The target was an aminotransferase class I/classII large domain-containing protein from a marine sediment metagenome.

Target sequence: MNNYLKDVGTDGLIKKRDKVKALLKARYEKINAELRKIKNSDISVDPNAGGFFVFVNLNPKKFRANDFADHLLKKYKVGVIPIEKPKDNINGIRIAYCSIDLTQITEFVNRIKLALVDY

Starting nanobody, numbered sequentially along the chain: QVQLQESGGGLVQPGGSLRLSCAASGSTSSIRVRGWYRQAPGKQREQVATITRAGDTLYADSVKGRFTISRDNAKNTVYLQMNSLKPEDTAVYYCNAGYRDSYGIRRESWGQGTQVTVSS

Co-folded model of the target and the binder:
């Protein structure tokens, strides 16, 4: 009787996948909640951002996404992906939250808040 | 160019008050934002209070209700009124100004710093 052909690697992979999914969900929920607490009428968190990203729209009359991303990086050492597509009315920053440890999200968002104020 | 000069630091007992001043000179009409930052030994420099050209203010949570940033545009000076001081407020305080040069590039100026020590 050969009952021991267990795929221990498959069980380990499933557990690792489930842990990653839970971590990504926790990071998304935290960063989304923290960003939405920013009281600034010139920004909005895009509810339709895809997959592993959060997108923050910036008022194009006050912010150029490329300039804002550069300011955020140089002064606050926070990296984001700026998107400026004026013909499509897109001006904002894309945040890859999968790369931000859960314990760092509050400081990450605080630095964005500071950069919005001193832009 | 914008030059900044702080004054008003010193030694004070817990619960006391100090007022810091930061005078700006040079191309002051180009300044968009002024602020106070502080750095305690062994710690990273942190934002304390910010005031924009439009008069909007932002405070660090640790100083809300105790510190007030204000400005006197005629003197090109910003102030930090620090009340109910705690030993945790001990740091070098720096003023900062953000401006855009004639090419539209963001620039910053920093003062040299003024020491604030809160100790019995």
């Amino acid at each position: 009787m050969n009952n021991y052909l267990k795929d221990v690697g498959t069980d380990g992979l499933i557990k690792k996948r489930d842990k990653v999914k839970a971590l990504l969900k926790a990071r998304y929920e935290k960063i989304n909640a923290e960003l939405r607490k920013i009281k600034n009428s010139d920004i909005s968190v895009d509810p339709n951002a895809g997959g592993f990203f959060v997108f923050v729209n910036l008022n194009p009359k006050k912010f150029r996404a490329n300039d804002f991303a550069d300011h955020l990086l140089k002064k606050y050492k926070v990296g984001v992906i700026p998107i400026e597509k004026p013909k499509d009315n897109i001006n904002g920053i894309r945040i890859a939250y999968c790369s931000i440890d859960l314990t760092q999200i509050t400081e990450f968002v605080n630095r964005i808040k500071l950069a919005l104020v001193d832009y | 160019q914008v030059q900044l000069q702080e004054s008003g630091g010193g030694l004070v007992q817990p619960g006391g008050s100090l007022r810091l001043s930061c005078a700006a000179s040079g191309s002051t009409s180009s300044i968009r934002v002024r602020g106070w930052y502080r750095q305690a030994p062994g710690k990273q420099r942190e934002q304390v209070a910010t005031i924009t050209r439009a008069g909007d203010t932002l405070y660090a949570d640790s100083v809300k209700g105790r510190f007030t940033i204000s400005r006197d545009n005629a003197k090109n000076t910003v102030y930090l009124q620090m009340n109910s001081l705690k030993p945790e407020d001990t740091a070098v305080y720096y003023c900062n100004a953000g401006y855009r040069d004639s090419y539209g590039i963001r620039r910053e100026s920093w003062g040299q710093g003024t020491q604030v020590t809160v100790s019995s």

All structures and binding outcomes described here came from computation and were not measured.

In round 1, with T50F and R106D in place, the binder was predicted to underperform the incumbent, at that point the starting design. The binder's R106, in CDR3, had rested against target H71 and Y119, while T50, in CDR2, only grazed target V117. The variant could not be placed reliably. An aspartate may have been unwelcome near the target's acidic D67 and D118, but the edits were not tested separately.

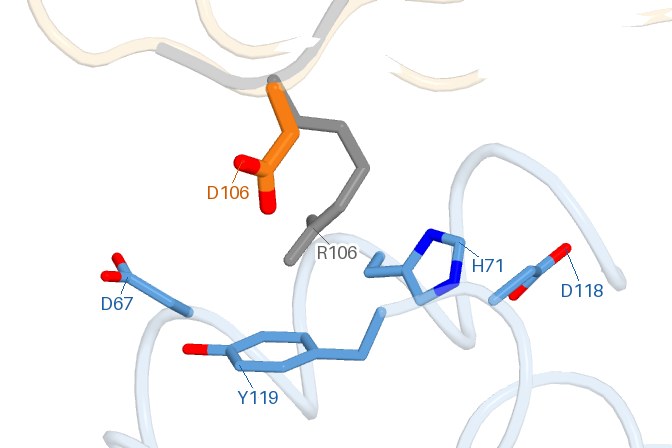
R106D laid onto the earlier pose near target D67, H71, D118 and Y119, with the old side chain gray, the new one orange and target residues blue. Only one of the repeated predictions is pictured each time, with dashes for its possible hydrogen bonds; the text counts only contacts that most of the models share.

In round 2, the R34M, L58V, R106Y variant was set against the incumbent, and its predicted binding was inferior. R34, in CDR1, had made no steady contact, whereas L58, in CDR2, lay against target L114. No dependable pose emerged. Shortening that leucine or disturbing R106's contacts could each have contributed.

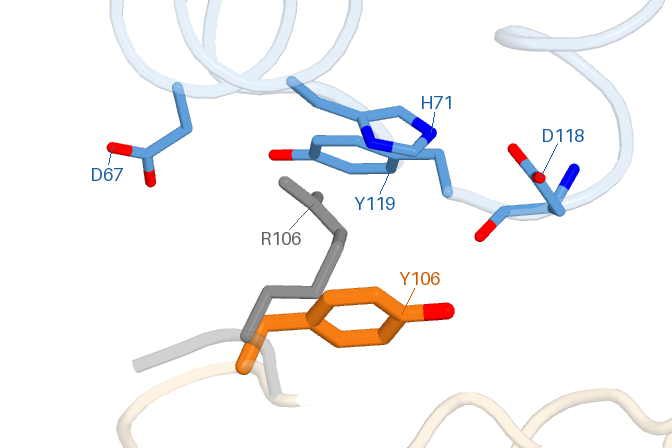
R106Y overlaid on the earlier pose, with target D67, H71, D118 and Y119.

Round 3 tested T57I, which improved predicted target engagement and became the incumbent. Neither threonine nor isoleucine at this CDR2 position touched the target consistently, so the contacts did not explain the gain.

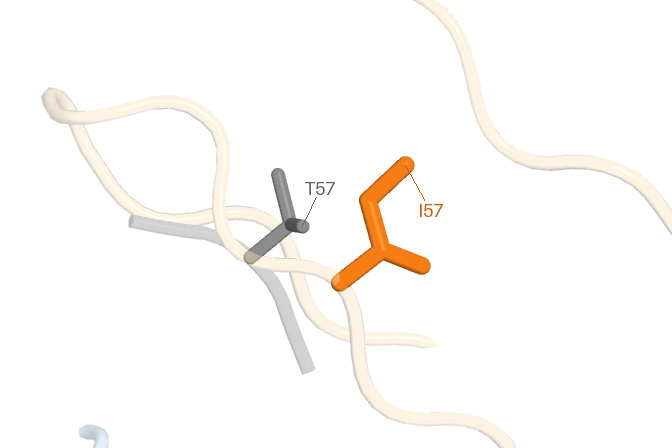
T57I, with no target residue close enough to draw.

With R34M, D56L and G98R in place in round 4, the binder was predicted to outperform the incumbent by a wide margin, and all three edits were kept. None of the original residues had held a steady contact, and M34 still did not. The new L56, in CDR2, settled against target N110, K113 and L114, offering a nonpolar surface in place of a charge. R98, in CDR3, formed a salt bridge with target D118, hydrogen-bonded to Y76 and packed against K75 despite their like charges.

The pose also shifted. The binder's R32, in CDR1, gained a hydrogen bond to the backbone of target V117 and leaned on V117 and D118, while framework Y37 lost its hold on target K75 and Y76. L56 and R98 were plausible sources of the gain, though neither was isolated.

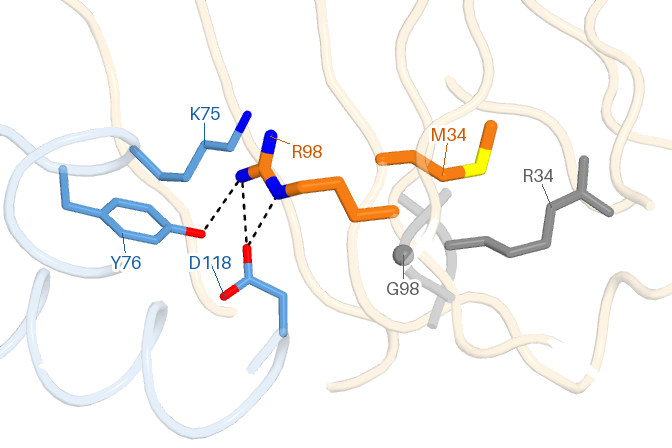
G98R and R34M, with target K75, Y76 and D118.

The I105T variant of round 5 was indistinguishable from the incumbent in predicted binding and was not kept. This CDR3 position had no lasting target contact with either side chain. The close approach of the binder's R98 to the like charge of target K75 disappeared, without evident benefit.

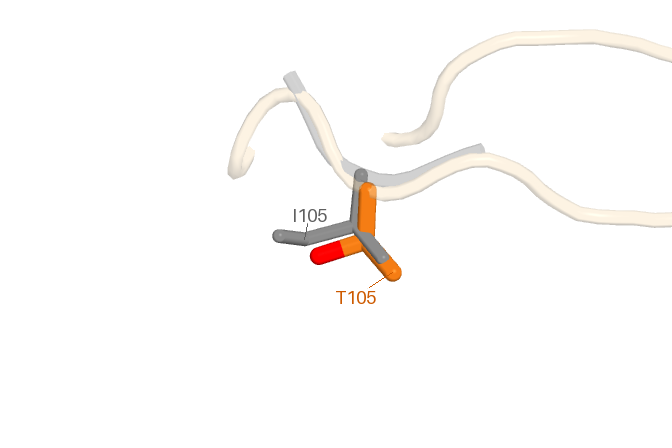
I105T, with no target residue within drawing range.

Round 6 combined I57L, L58P and R106K, and predicted engagement fell far below the incumbent's. In the shifted pose, the binder's I57 made a backbone hydrogen bond to target N110, L58 nestled among target Y76, E107, R111 and L114, and R106 touched target Y119. The variant's placement was uncertain. Proline could have removed much of the leucine's packing and distorted the neighboring backbone, although the other edits may have shared the blame.

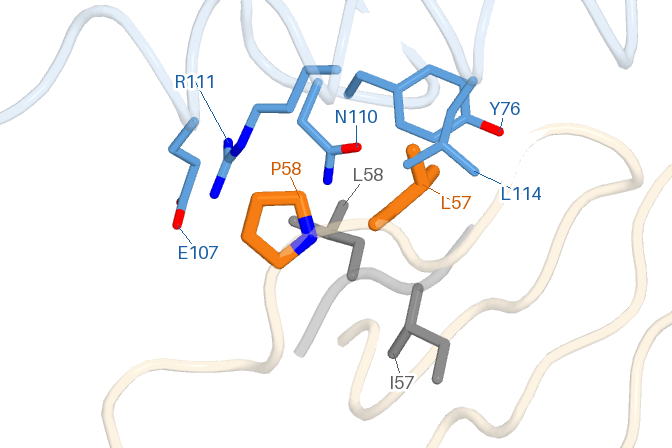
L58P and I57L laid onto the earlier pose, with target Y76, E107, N110, R111 and L114.

Carrying R32F and I57L in round 7, the binder was predicted to underperform the incumbent badly, and no reliable pose was found. A phenylalanine side chain could not reproduce R32's hydrogen bond to the target's V117 backbone. However, I57L had now appeared in both this round and the last, so a cost beside target N110 was also possible.

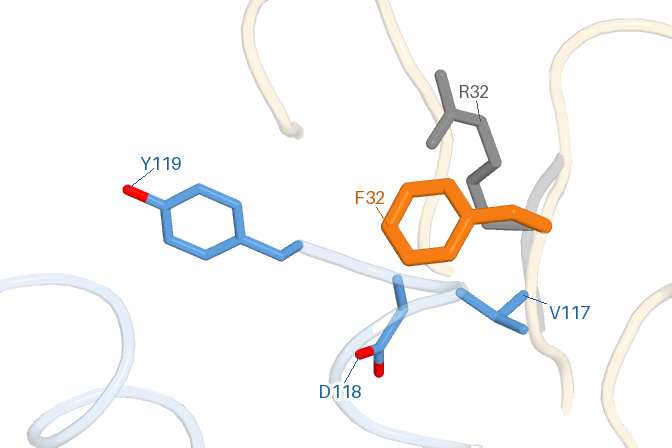
R32F overlaid on the earlier pose, with target V117, D118 and Y119.

In round 8, E108W was compared with the incumbent, and its predicted binding was far inferior. The binder's E108, in CDR3, had formed a salt bridge with target K75, and the tryptophan variant had no well-defined pose. Because this edit stood alone, it suggested that the site needed the negative charge, could not accommodate a large ring, or both.

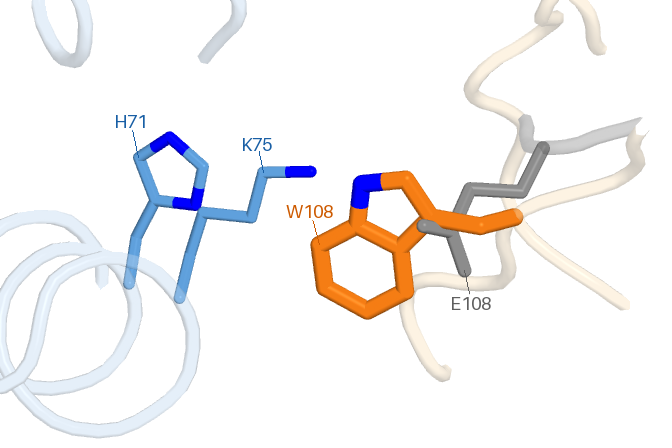
E108W, with target H71 and K75.

Round 9 paired L56I with R98Y and sharply reduced predicted engagement relative to the incumbent. The model could not settle on a pose. Tyrosine lacked the charge for R98's salt bridge to target D118, and isoleucine, which branches closer to the backbone, may have fitted less well against target N110, K113 and L114.

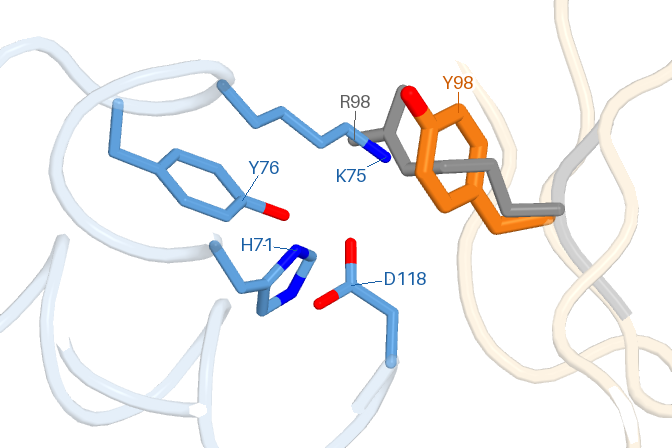
R98Y, with target H71, K75, Y76 and D118.

With V33T and A54D in round 10, the binder was predicted to outperform the incumbent and replaced it. V33, in CDR1, had simply packed against target D118. Threonine kept that contact with a similar shape and added a hydrogen bond, its hydroxyl being a natural partner for a carboxylate. Position 54, in CDR2, had no steady contact before or after, making T33 the likelier, though unproven, contributor.

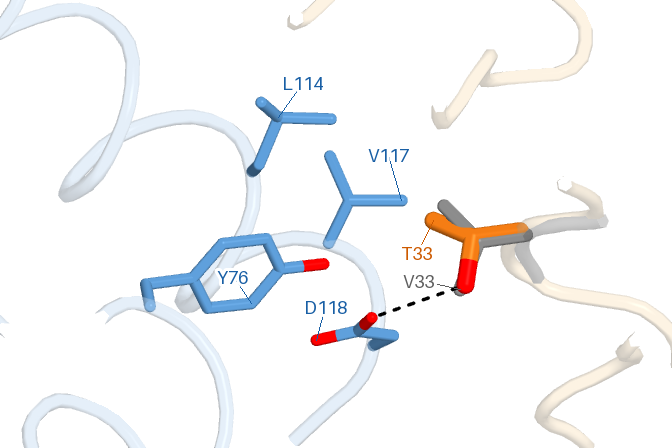
V33T, with target Y76, L114, V117 and D118.

The round 11 variant, T50W, L56W and R98K, was far inferior to the incumbent in predicted binding and could not be positioned with confidence. The binder's T50 had only brushed target Y76 and L114, and L56 had lain on K113 and L114, so two tryptophans may have crowded this patch. Lysine preserved R98's charge but offered less reach and hydrogen-bonding capacity toward target Y76 and D118.

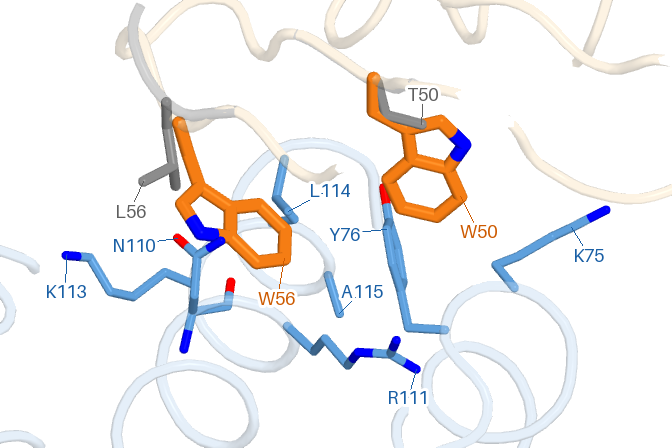
L56W and T50W laid onto the earlier pose, with target K75, Y76, N110, R111, K113, L114 and A115.

Round 12 introduced T33E and R98N, and predicted engagement dropped steeply from the incumbent's, with no trustworthy pose. Both original residues had bonded to target D118. The edits put a negative charge beside that aspartate and removed a positive one, which probably made the site repulsive.

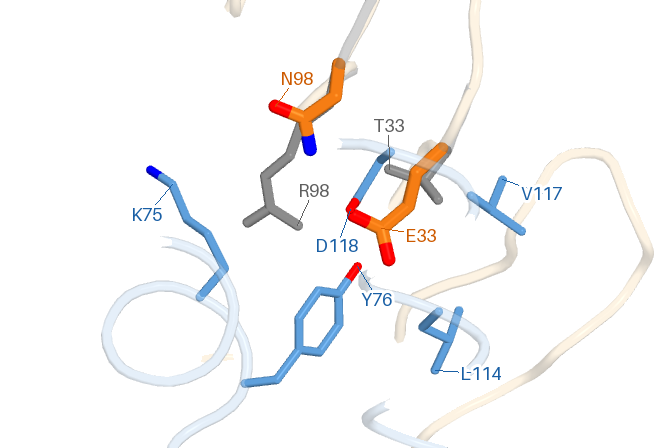
T33E and R98N overlaid on the earlier pose, with target K75, Y76, L114, V117 and D118.

With R106W alone in round 13, the binder was predicted to fall well short of the incumbent. By then R106 formed a salt bridge with target D67, hydrogen-bonded to H71 and packed on Y119. Tryptophan lay against D118 and Y119 and bonded to the Y119 backbone, but gave up D67 and H71. The binder's R98 also traded its K75 packing and Y76 hydrogen bond for contacts with target H71 and the D118 backbone. The new interactions apparently did not make up for arginine's charge and polar reach.

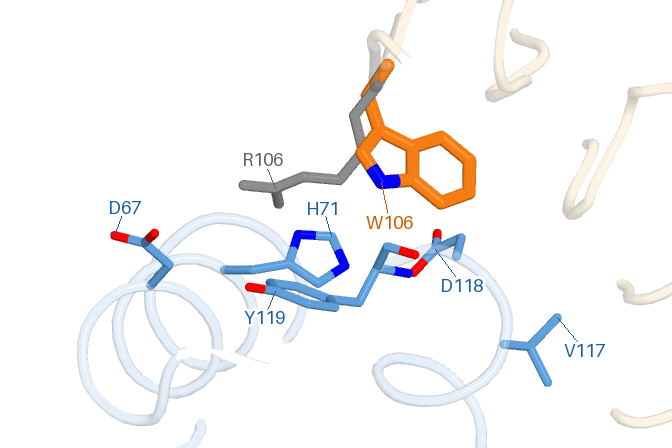
R106W, with target D67, H71, V117, D118 and Y119.

In round 14, the L56W, R98S, R106Y variant was set against the incumbent, and its predicted binding was much poorer. W56 covered target N110, K113 and L114, S98 hydrogen-bonded to target D118, and Y106 packed on target H71 and D118 while bonding to K75. The binder's T50, L58 and N96 also gained contacts. Yet the salt bridges to target D67 and D118 were gone, as were the hydrogen bonds from binder R32, T33 and I57 to target V117, D118 and N110, respectively. Those losses seemed to outweigh the additions.

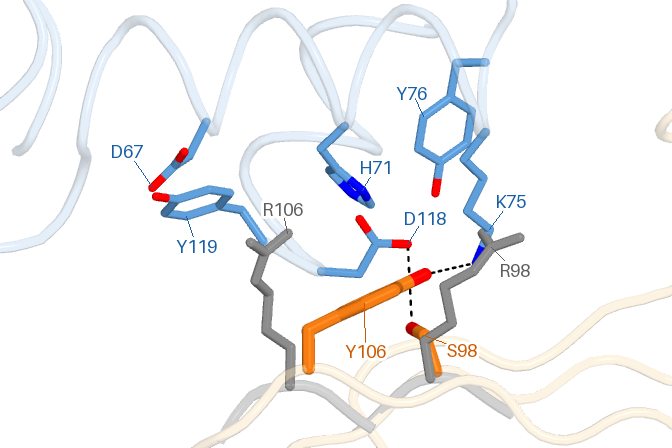
R106Y and R98S, with target D67, H71, K75, Y76, D118 and Y119.

Round 15 tested T33Y with L56Y, which greatly reduced predicted engagement relative to the incumbent. The pose was unresolved. Tyrosine retained a hydroxyl at position 33 but held it much farther out, perhaps overshooting target D118, while the ring at 56 may have suited target K113 and L114 less well than leucine.

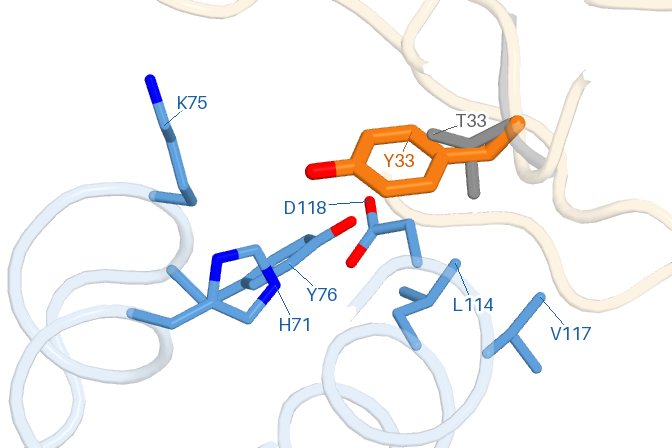
T33Y laid onto the earlier pose, with target H71, K75, Y76, L114, V117 and D118.

With T52I and R100K in round 16, the binder was predicted to underperform the incumbent substantially. I52, in CDR2, still packed on target V117, and K100, in CDR3, kept the hydrogen bond to the target's Y119 backbone. The bond between the binder's I57 backbone and target N110 was lost, but that accounted only tentatively for so large a decline.

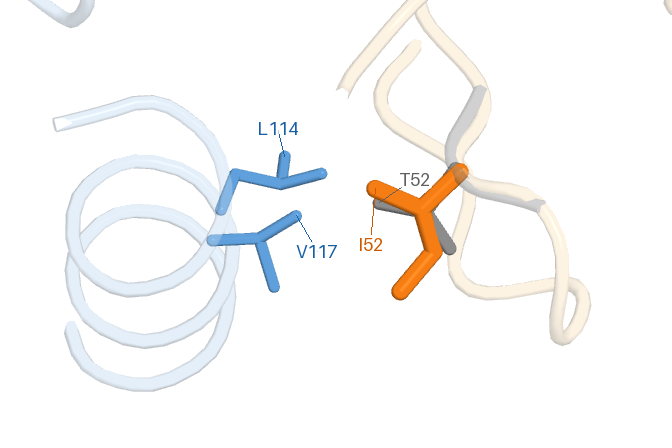
T52I, with target L114 and V117.

The best design overall was the round 10 incumbent, carrying V33T, R34M, A54D, D56L, T57I and G98R. It had a confidently modelled interface and was predicted to bind far better than the start.

Final sequence: QVQLQESGGGLVQPGGSLRLSCAASGSTSSIRTMGWYRQAPGKQREQVATITRDGLILYADSVKGRFTISRDNAKNTVYLQMNSLKPEDTAVYYCNARYRDSYGIRRESWGQGTQVTVSS

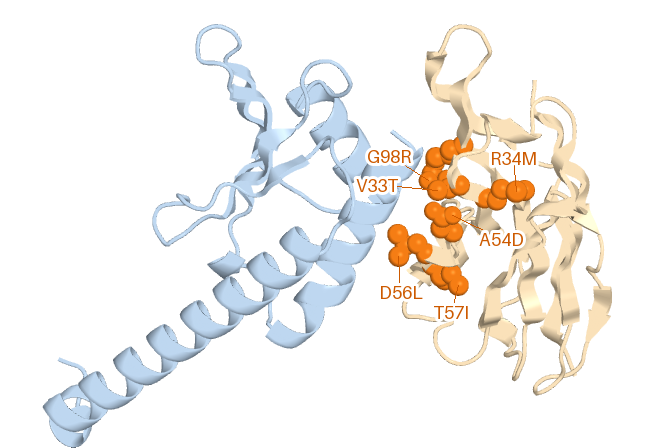
The final complex, with the target pale blue, the binder pale orange and side chains that differ from the start as orange spheres.

Against this largely helical site, the predictions favored a binder that surrounded target D118 with hydrogen-bond donors: arginine at 98, which also reached Y76, and a small hydroxyl-bearing residue at 33. Arginines at 32 and 100 engaged the target backbone at V117 and Y119. Complementary charges flanked these, with the binder's R106 facing target D67, E108 facing K75 and framework K64 facing E107. The patch around target L114 favored leucines at 56 and 58, alongside the I57 backbone bond to N110.

The predictions argued most directly against tryptophan at 106 or 108. Evidence from combined edits also discouraged replacing R32 or R98, placing acids near target D118, putting proline at 58, and adding aromatic bulk at 33, 50 or 56.